The target, a glyoxalase from Bacillales: MDNYIGLNHVQVSGPKGKDKIAIEFYEGVLGFKQIAKPESLKARGGAWFEIGNNQQLHYGVEDEFTAAKKAHPAFEVKSLETLKNILKNKNYDYKIDDLLPHADRIFVNDPFGNRLEFMELK

The starting binder, a nanobody: EVQLVESGGGLVQAGGSLRLFCAASGFTFDDYFMAWLRQAPGKRREWVAYIDSDGFTLYADSVRDRFTISRDNAKNTVSLQMNSLKPEDTAIYFCAAADGVYLFRRRVSKLFDHWGQGTQVTVSS

Structure prediction before any mutation:
Amino acid sequence: MDNYIGLNHVQVSGPKGKDKIAIEFYEGVLGFKQIAKPESLKARGGAWFEIGNNQQLHYGVEDEFTAAKKAHPAFEVKSLETLKNILKNKNYDYKIDDLLPHADRIFVNDPFGNRLEFMELK
Amino acid sequence: EVQLVESGGGLVQAGGSLRLFCAASGFTFDDYFMAWLRQAPGKRREWVAYIDSDGFTLYADSVRDRFTISRDNAKNTVSLQMNSLKPEDTAIYFCAAADGVYLFRRRVSKLFDHWGQGTQVTVSS
């Protein structure tokens, strides 16, 4: 474990032409702060976000995108109750999972079907 | 008057295929998001396939890789190709339309403005 520092970022993807929808979800709903992409990468589309702890989420564009069935990022949050209230107020669905003895967690889909896990350690 | 009229339902043996069609009229079809939903006996209505105005598609996990939604904007139709049918796919299938929708919300059925009457699909074992 000594050679690794941690994750720099995770990437999710979506279809061409949907960057505004992704930003509305990741920044507008989840509260991730959008950050600038390097100028050399702006032509690819997509958007980058801060998620805390010097880590980022990158939304990327794929031709003919299909979301993975199980592969997904997991995010630690300070309060799942706060996140649940945000999701309820905006009428977003989430699924509670209580099978882990050391964490509470929920699962959320982004607009493109990407599975996202949010967890609060007990 | 907005109308959505489904067709293509019927009885099929497990492992078989059906193709459902939905003819739309009375609105600007190209601008609308279209979906197929189904209601099995004693169950709540659930979405199964969705196609937005740009052709992006989503599928419920239970039908992914077996069903294909498509749209023909020239004919104002949406279709659902259903392959490898299972008895669990038995349901009334509804065509639905919305001006804009994000499917991963609570009470998904309330997100759609227009509905067809439904067509029965029965899959025998």
């Amino acid at each position: 474990m000594d050679n690794y520092i941690g994750l720099n970022h995770v990437q999710v993807s979506g279809p061409k032409g949907k960057d505004k929808i992704a930003i509305e979800f990741y920044e507008g709903v989840l509260g991730f702060k959008q950050i600038a992409k390097p100028e050399s990468l702006k032509a690819r589309g997509g958007a980058w976000f801060e998620i805390g702890n010097n880590q980022q989420l990158h939304y990327g564009v794929e031709d003919e995108f299909t979301a993975a069935k199980k592969a997904h990022p997991a995010f630690e949050v300070k309060s799942l109750e706060t996140l649940k209230n945000i999701l309820k107020n905006k009428n977003y669905d989430y699924k509670i999972d209580d099978l882990l003895p050391h964490a509470d967690r929920i699962f959320v889909n982004d607009p493109f079907g990407n599975r996202l896990e949010f967890m609060e350690l007990k | 008057e907005v109308q959505l009229v489904e067709s293509g339902g019927g009885l099929v043996q497990a492992g078989g295929s059906l193709r459902l069609f939905c003819a739309a009229s009375g609105f600007t079809f190209d601008d609308y998001f279209m979906a197929w939903l189904r209601q099995a006996p004693g169950k709540r209505r659930e979405w199964v396939a969705y196609i937005d105005s740009d052709g992006f598609t989503l599928y419920a996990d239970s039908v992914r890789d077996r069903f294909t939604i498509s749209r023909d904007n020239a004919k104002n139709t949406v279709s659902l190709q259903m392959n490898s049918l299972k008895p669990e796919d038995t349901a009334i299938y509804f065509c639905a339309a919305a001006d804009g929708v994000y499917l991963f919300r609570r009470r998904v059925s309330k997100l759609f403005d227009h509905w067809g009457q439904g067509t029965q699909v029965t899959v025998s074992s």

The site consists largely of target loops and neighbouring strand residues. The binder's CDR2 loop meets target Pro15, Lys18 and Phe112, its framework reaches target Ala67 and Lys69, and its CDR3 loop lies against target Asn91 to Asp93 and the stretch from Asn109 to Gly113.

Numbering is sequential along each chain, with no antibody scheme, and all mutations are in the binder. Each step is compared with the reference, the best design so far. All structures and binding effects are computed, and would need experiments to confirm them.

## Step 1: Phe104 and Arg106

Would one anticipate the F104I/R106L variant to bind less well than the starting design?

Prediction: Yes, weaker binding is anticipated. In the reference, binder Phe104 rests against target Asn109 and Gly113, and binder Arg106 against target Asp93. Their backbones hydrogen-bond to those of target Asp93 and Asn91, respectively. With two aliphatic replacements the binder cannot be placed reliably, and neither mutation can be blamed alone.

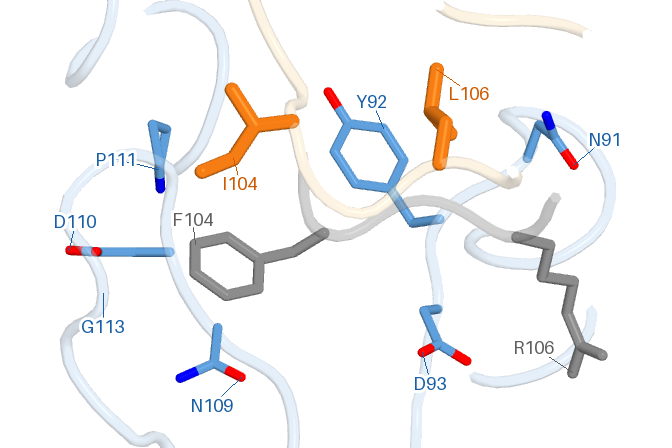
F104I/R106L laid onto the reference pose near target Asn91, Asp93 and Asn109, with old side chains gray, new ones orange and target residues blue. In every panel, a dashed line is a polar contact in that particular model; the text follows the consensus of the predictions, so the two can differ.

## Step 2: Thr57 and Ala98

Does T57K/A98G impair binding to the target?

Prediction: No, it improves modelled binding. Neither position has a lasting target contact before or after, but binder Val101 now touches Ile21 in a target helix. An indirect effect on loop shape is plausible, from either mutation or both. The pair is carried forward.

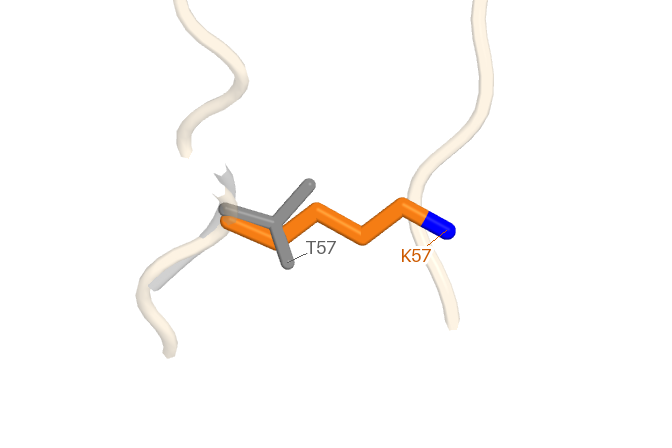
T57K, with no target residue near enough to draw.

## Step 3: Phe104

Imagine a binder that differs from the reference only by F104E. How would its affinity compare?

Prediction: Much lower affinity is expected. Glutamate puts a negative charge where the ring lay against target Asn109 and Gly113, and no dependable binding position emerges. Losing the flat contact and partly burying a charge could both be costly.

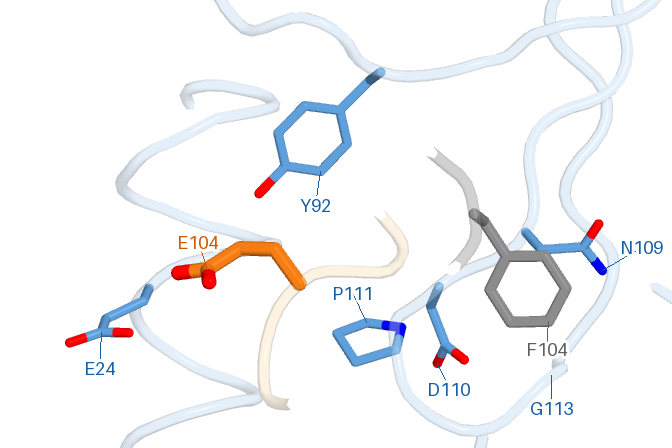
F104E overlaid on the reference pose, near target Glu24, Asn109 and Gly113.

## Step 4: Phe104

May I ask whether F104V is bad news for binding?

Prediction: Yes, it is very bad news for computed binding, and the binder's placement becomes uncertain. Valine is nonpolar, but short and branched, so it probably cannot cover target Asn109 and Gly113 as the ring does. Hydrophobicity alone seems insufficient here.

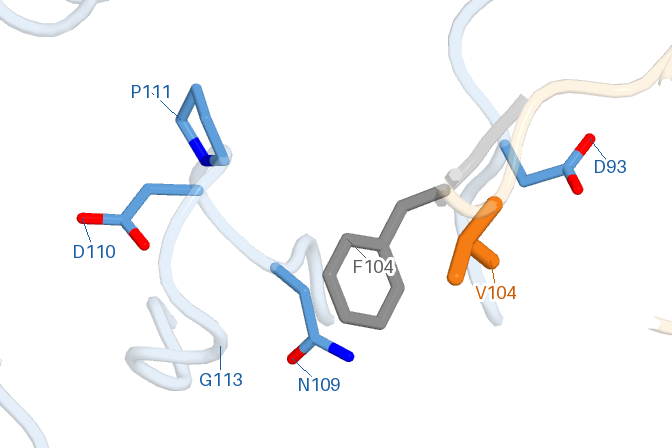
F104V beside target Asp93, Asn109 and Gly113.

## Step 5: Phe104 and Arg105

Suppose F104S/R105Q were present. Would the nanobody become a poorer binder?

Prediction: Yes, a far poorer one is expected, with no clear bound arrangement. Serine removes the ring, while glutamine replaces an arginine that touches target Asn91 and Tyr92 and hydrogen-bonds to the latter. Both side chains get smaller, but their shares of the loss cannot be separated.

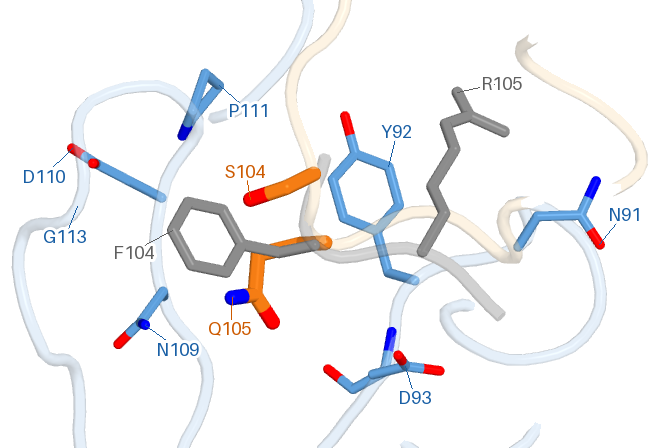
F104S/R105Q near target Asn91, Tyr92, Asn109 and Gly113.

## Step 6: Phe104

Judge the F104H variant: does binding drop?

Prediction: Yes, predicted binding drops steeply, and the complex is poorly defined. Histidine keeps a flat ring, but a smaller, more polar one. Together with the valine result, this suggests that the target surface at Asn109 and Gly113 favors a side chain both broad and nonpolar.

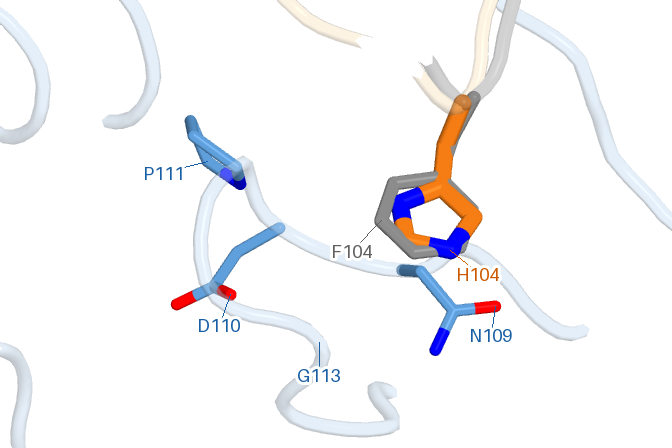
F104H beside target Asn109, Asp110, Pro111 and Gly113.

## Step 7: Tyr102 and Arg106

Would one anticipate weaker binding from Y102W/R106E than from the reference?

Prediction: Yes, weaker binding is anticipated. Binder Tyr102 nestles among target Tyr92, Asp110 and Pro111 and hydrogen-bonds to the backbone of target Asn109. Tryptophan, bulkier and without the hydroxyl, only grazes Pro111. Binder Glu106 keeps the backbone bond to target Asn91, and binder Phe56 gains contact with target Phe65. The contacts point toward position 102, although the charge reversal at 106 may also matter.

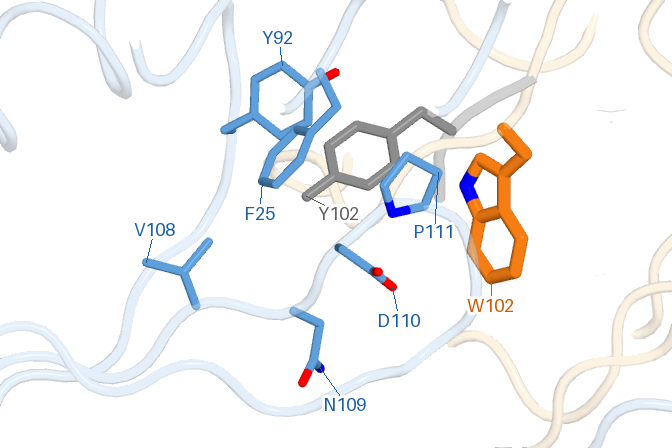
Y102W among target Phe25, Tyr92, Asn109 and Pro111.

## Step 8: Asp54 and Val101

Does D54Q/V101Y impair binding?

Prediction: Yes, modelled binding is severely impaired, leaving no trustworthy placement. Glutamine lacks the charge behind binder Asp54's salt bridge to target Lys18, and tyrosine may be too large for the spot where binder Val101 meets target Ile21. Either could account for the loss.

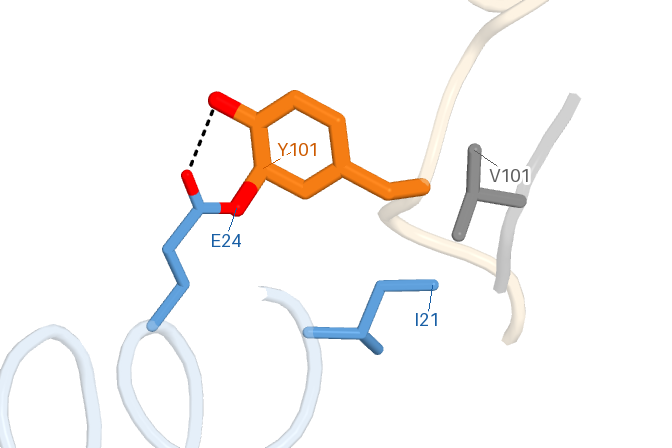
V101Y near target Ile21 and Glu24.

## Step 9: Arg105

Imagine the reference with only R105N changed. How would its affinity compare?

Prediction: Its computed affinity is much lower, and its position on the target is unresolved. Asparagine is neutral and much shorter than arginine, so it probably cannot reproduce the packing along target Asn91 and Tyr92 or the hydrogen bond to Tyr92.

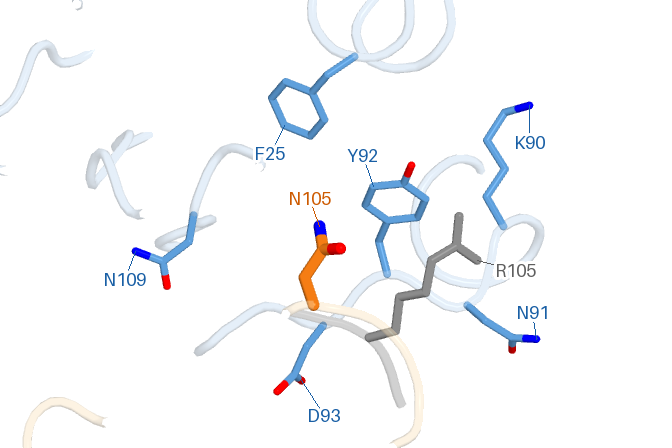
R105N laid onto the reference pose, near target Lys90, Asn91 and Tyr92.

## Step 10: Phe56 and Phe104

If you don't mind my asking, is F56V/F104H bad news for binding?

Prediction: Yes, very bad news, with far weaker binding expected and no convincing complex. Valine removes the ring that binder Phe56 sets against target Pro15 and Phe112. Since F104H is already highly damaging alone, the cost of F56V remains unknown.

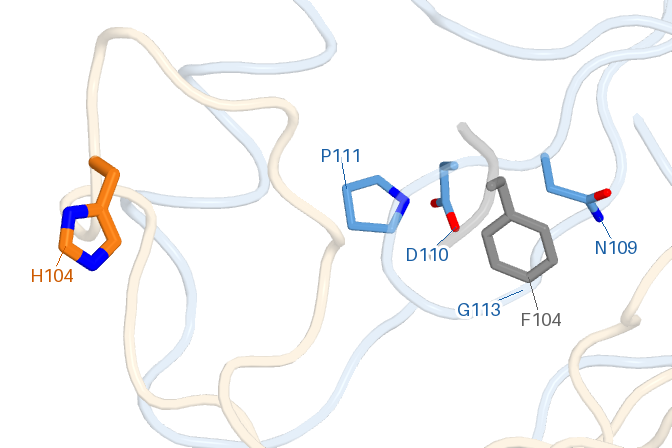
F104H overlaid on the reference pose, beside target Asn109, Pro111 and Gly113.

## Step 11: Arg107

Suppose R107D were present. Would this be a poorer binder?

Prediction: No, it is predicted to be a better one. Binder Arg107 has no consistent partner on the target, whereas aspartate sits against target Asn91 and hydrogen-bonds to it. A short carboxylate is a good acceptor for an asparagine amide, which may explain the gain. R107D joins the reference.

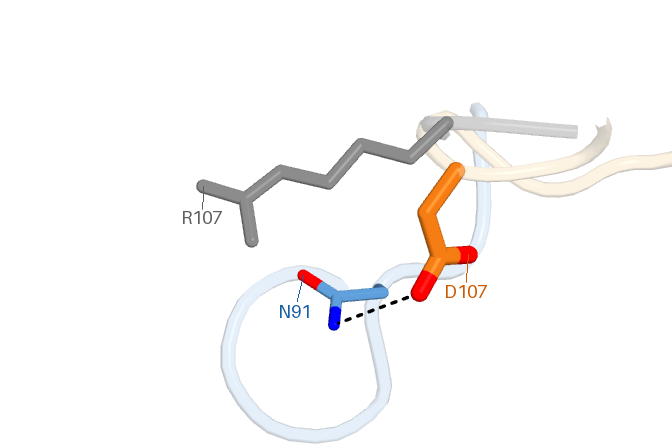
R107D beside target Asn91.

## Step 12: Asp107

Judge the D107G variant: does binding drop?

Prediction: Yes, computed binding drops sharply. Glycine gives up both the packing and the hydrogen bond with target Asn91, and a bond gained between binder Arg105 and target Tyr92 does not compensate. Glycine may also loosen CDR3.

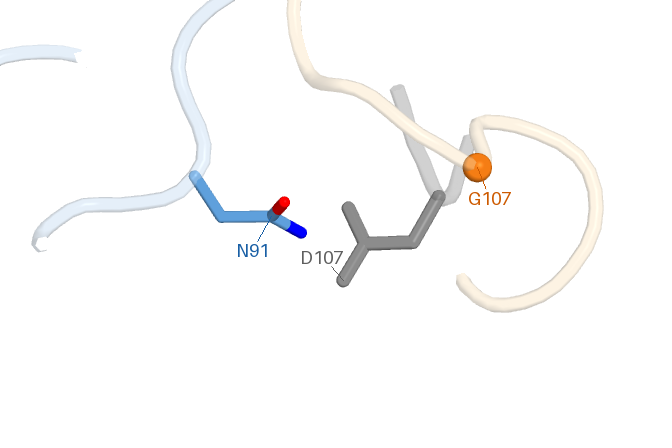
D107G beside target Asn91.

## Step 13: Leu58

Would one anticipate the L58V variant to bind less well than the reference?

Prediction: Yes, much weaker binding is anticipated, with no reliable bound geometry. Binder Leu58 in CDR2 leans on target Phe112. Valine is one carbon shorter and branches nearer the backbone, so it may fail to reach that ring.

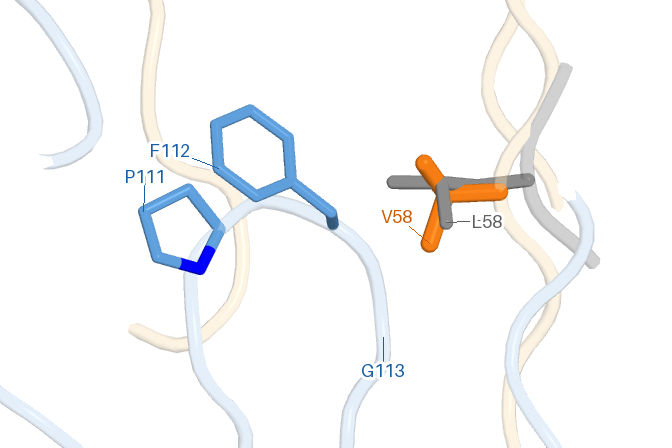
L58V near target Pro111, Phe112 and Gly113.

## Step 14: Asp52

Does D52E impair binding to the target?

Prediction: Yes, predicted binding is greatly impaired, and the binder's orientation is in doubt. Binder Asp52 in CDR2 forms a salt bridge with target Lys18. Glutamate keeps the charge but extends it by one carbon, suggesting that the acid's exact position matters.

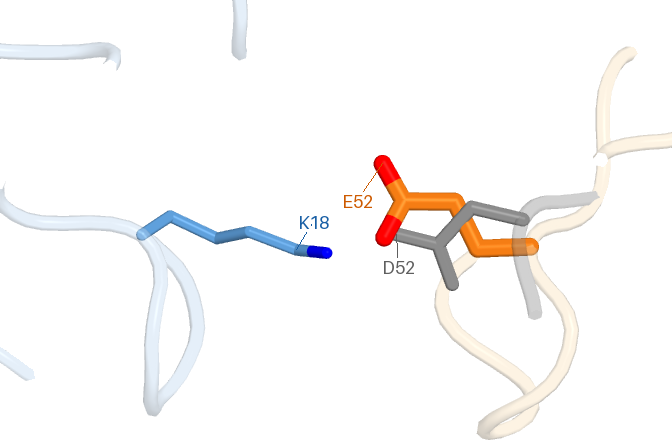
D52E laid onto the reference pose, beside target Lys18.

## Step 15: Asp107

Imagine a version that differs from the reference only by D107Q. How would its affinity compare?

Prediction: Lower affinity is expected. Glutamine merely brushes target Asn91, losing the hydrogen bond that aspartate makes. Although it can form such bonds, the longer, neutral side chain appears less suited to this partner.

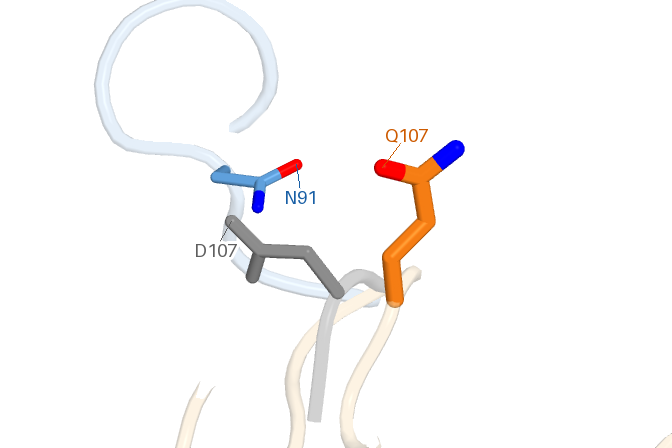
D107Q beside target Asn91.

## Step 16: Asp52

May I ask whether D52Q is bad news for binding?

Prediction: Yes, it is very bad news for modelled binding, and no settled complex emerges. Glutamine is longer than aspartate and cannot form the salt bridge to target Lys18. Because glutamate also fares badly, lost charge may be only part of the explanation.

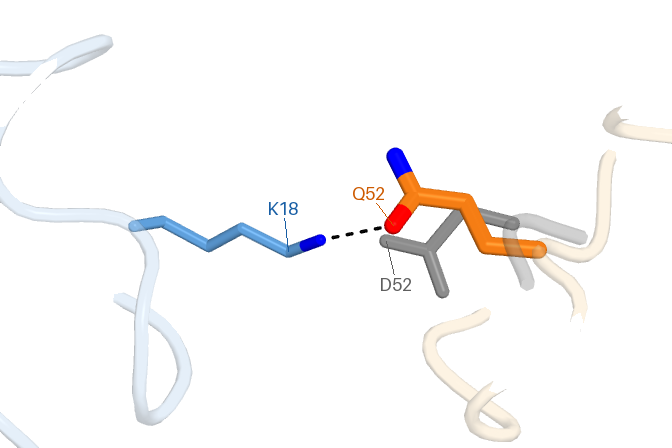
D52Q beside target Lys18.

## Step 17: Tyr102

Suppose Y102K were present. Would the nanobody be a poorer binder?

Prediction: Yes, a far poorer one is predicted, with no credible placement. In the reference, binder Tyr102 touches target Phe25, Tyr92, Asp110 and Pro111 and bonds to the backbone of target Asn109. Flexible, charged lysine is probably a poor substitute for a rigid ring tipped with a hydroxyl.

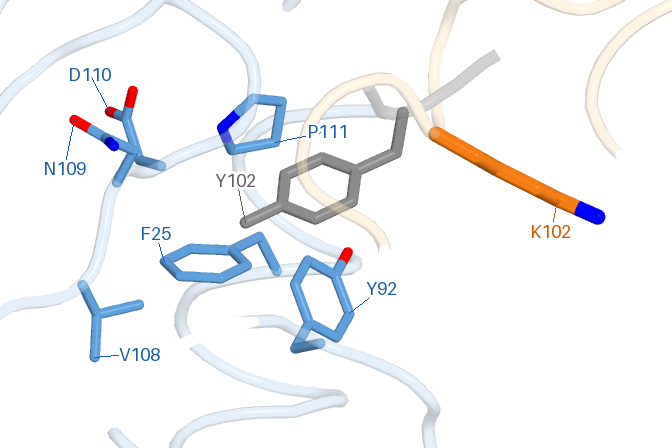
Y102K among target Phe25, Tyr92, Asn109, Asp110 and Pro111.

## Step 18: Ser109

Judge the S109E variant: does binding drop?

Prediction: No, computed binding climbs markedly. Neither serine nor glutamate at binder position 109 makes a persistent target contact. Nearby, binder Arg105 gains a backbone hydrogen bond to target Asp93 and stops touching target Asn91, while binder Arg106 shifts its packing from Asp93 to Asn91. CDR3 may settle differently, though these contacts do not explain so large a gain. S109E is kept.

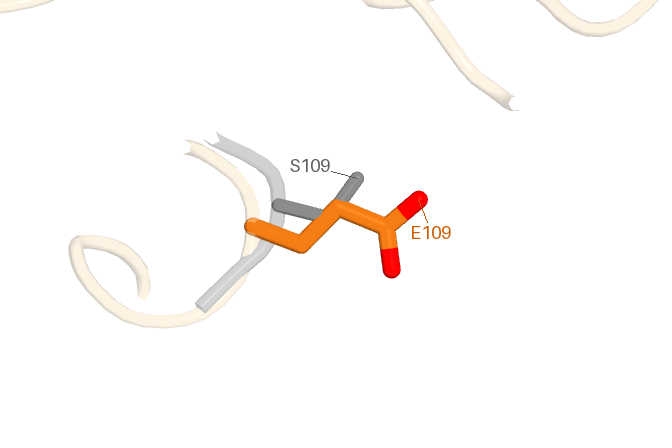
S109E, with no target residue close enough to show.

## What does this target want from a binder?

The best design carries T57K/A98G/R107D/S109E and is predicted to bind far better than the start, with a confidently modelled interface.

Its sequence: EVQLVESGGGLVQAGGSLRLFCAASGFTFDDYFMAWLRQAPGKRREWVAYIDSDGFKLYADSVRDRFTISRDNAKNTVSLQMNSLKPEDTAIYFCAAGDGVYLFRRDVEKLFDHWGQGTQVTVSS

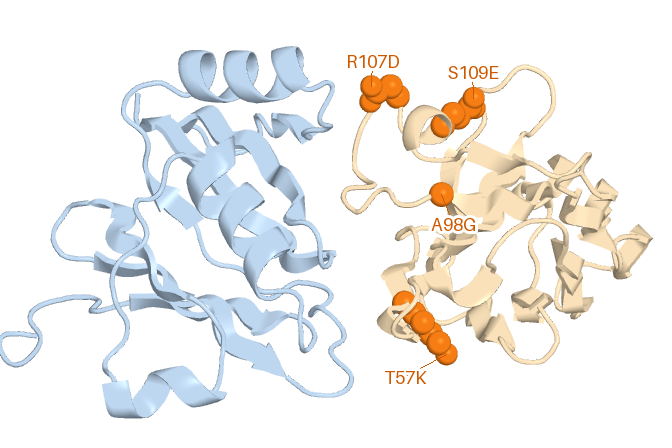
The whole final complex, with the target pale blue, the binder pale orange and side chains that differ from the start as orange spheres.

In CDR3, the predictions favor phenylalanine at 104 against target Asn109 and Gly113, tyrosine at 102 among target Phe25, Tyr92 and Pro111, arginine at 105 along target Tyr92, and aspartate at 107 for target Asn91. Backbone hydrogen bonds from binder positions 104 to 106 tie this loop to target Asn91 and Asp93.

In CDR2, they favor a short acid at 52 for target Lys18 and leucine at 58 for target Phe112. Binder Asp54, Phe56, Val101 and Arg106 also make contacts, but change only in paired mutations, so their individual importance is unsettled. The framework contacts of binder Arg64 and Asp65 are untested.

Away from direct contact, the predictions favor binder Glu109 and the Lys57 and Gly98 pair, possibly for their influence on loop shape. They argue against smaller or more polar residues at 104, lysine at 102, shortening 58 or 105, lengthening 52, and glycine or glutamine at 107. Even a conservative swap can carry a large predicted cost on this surface.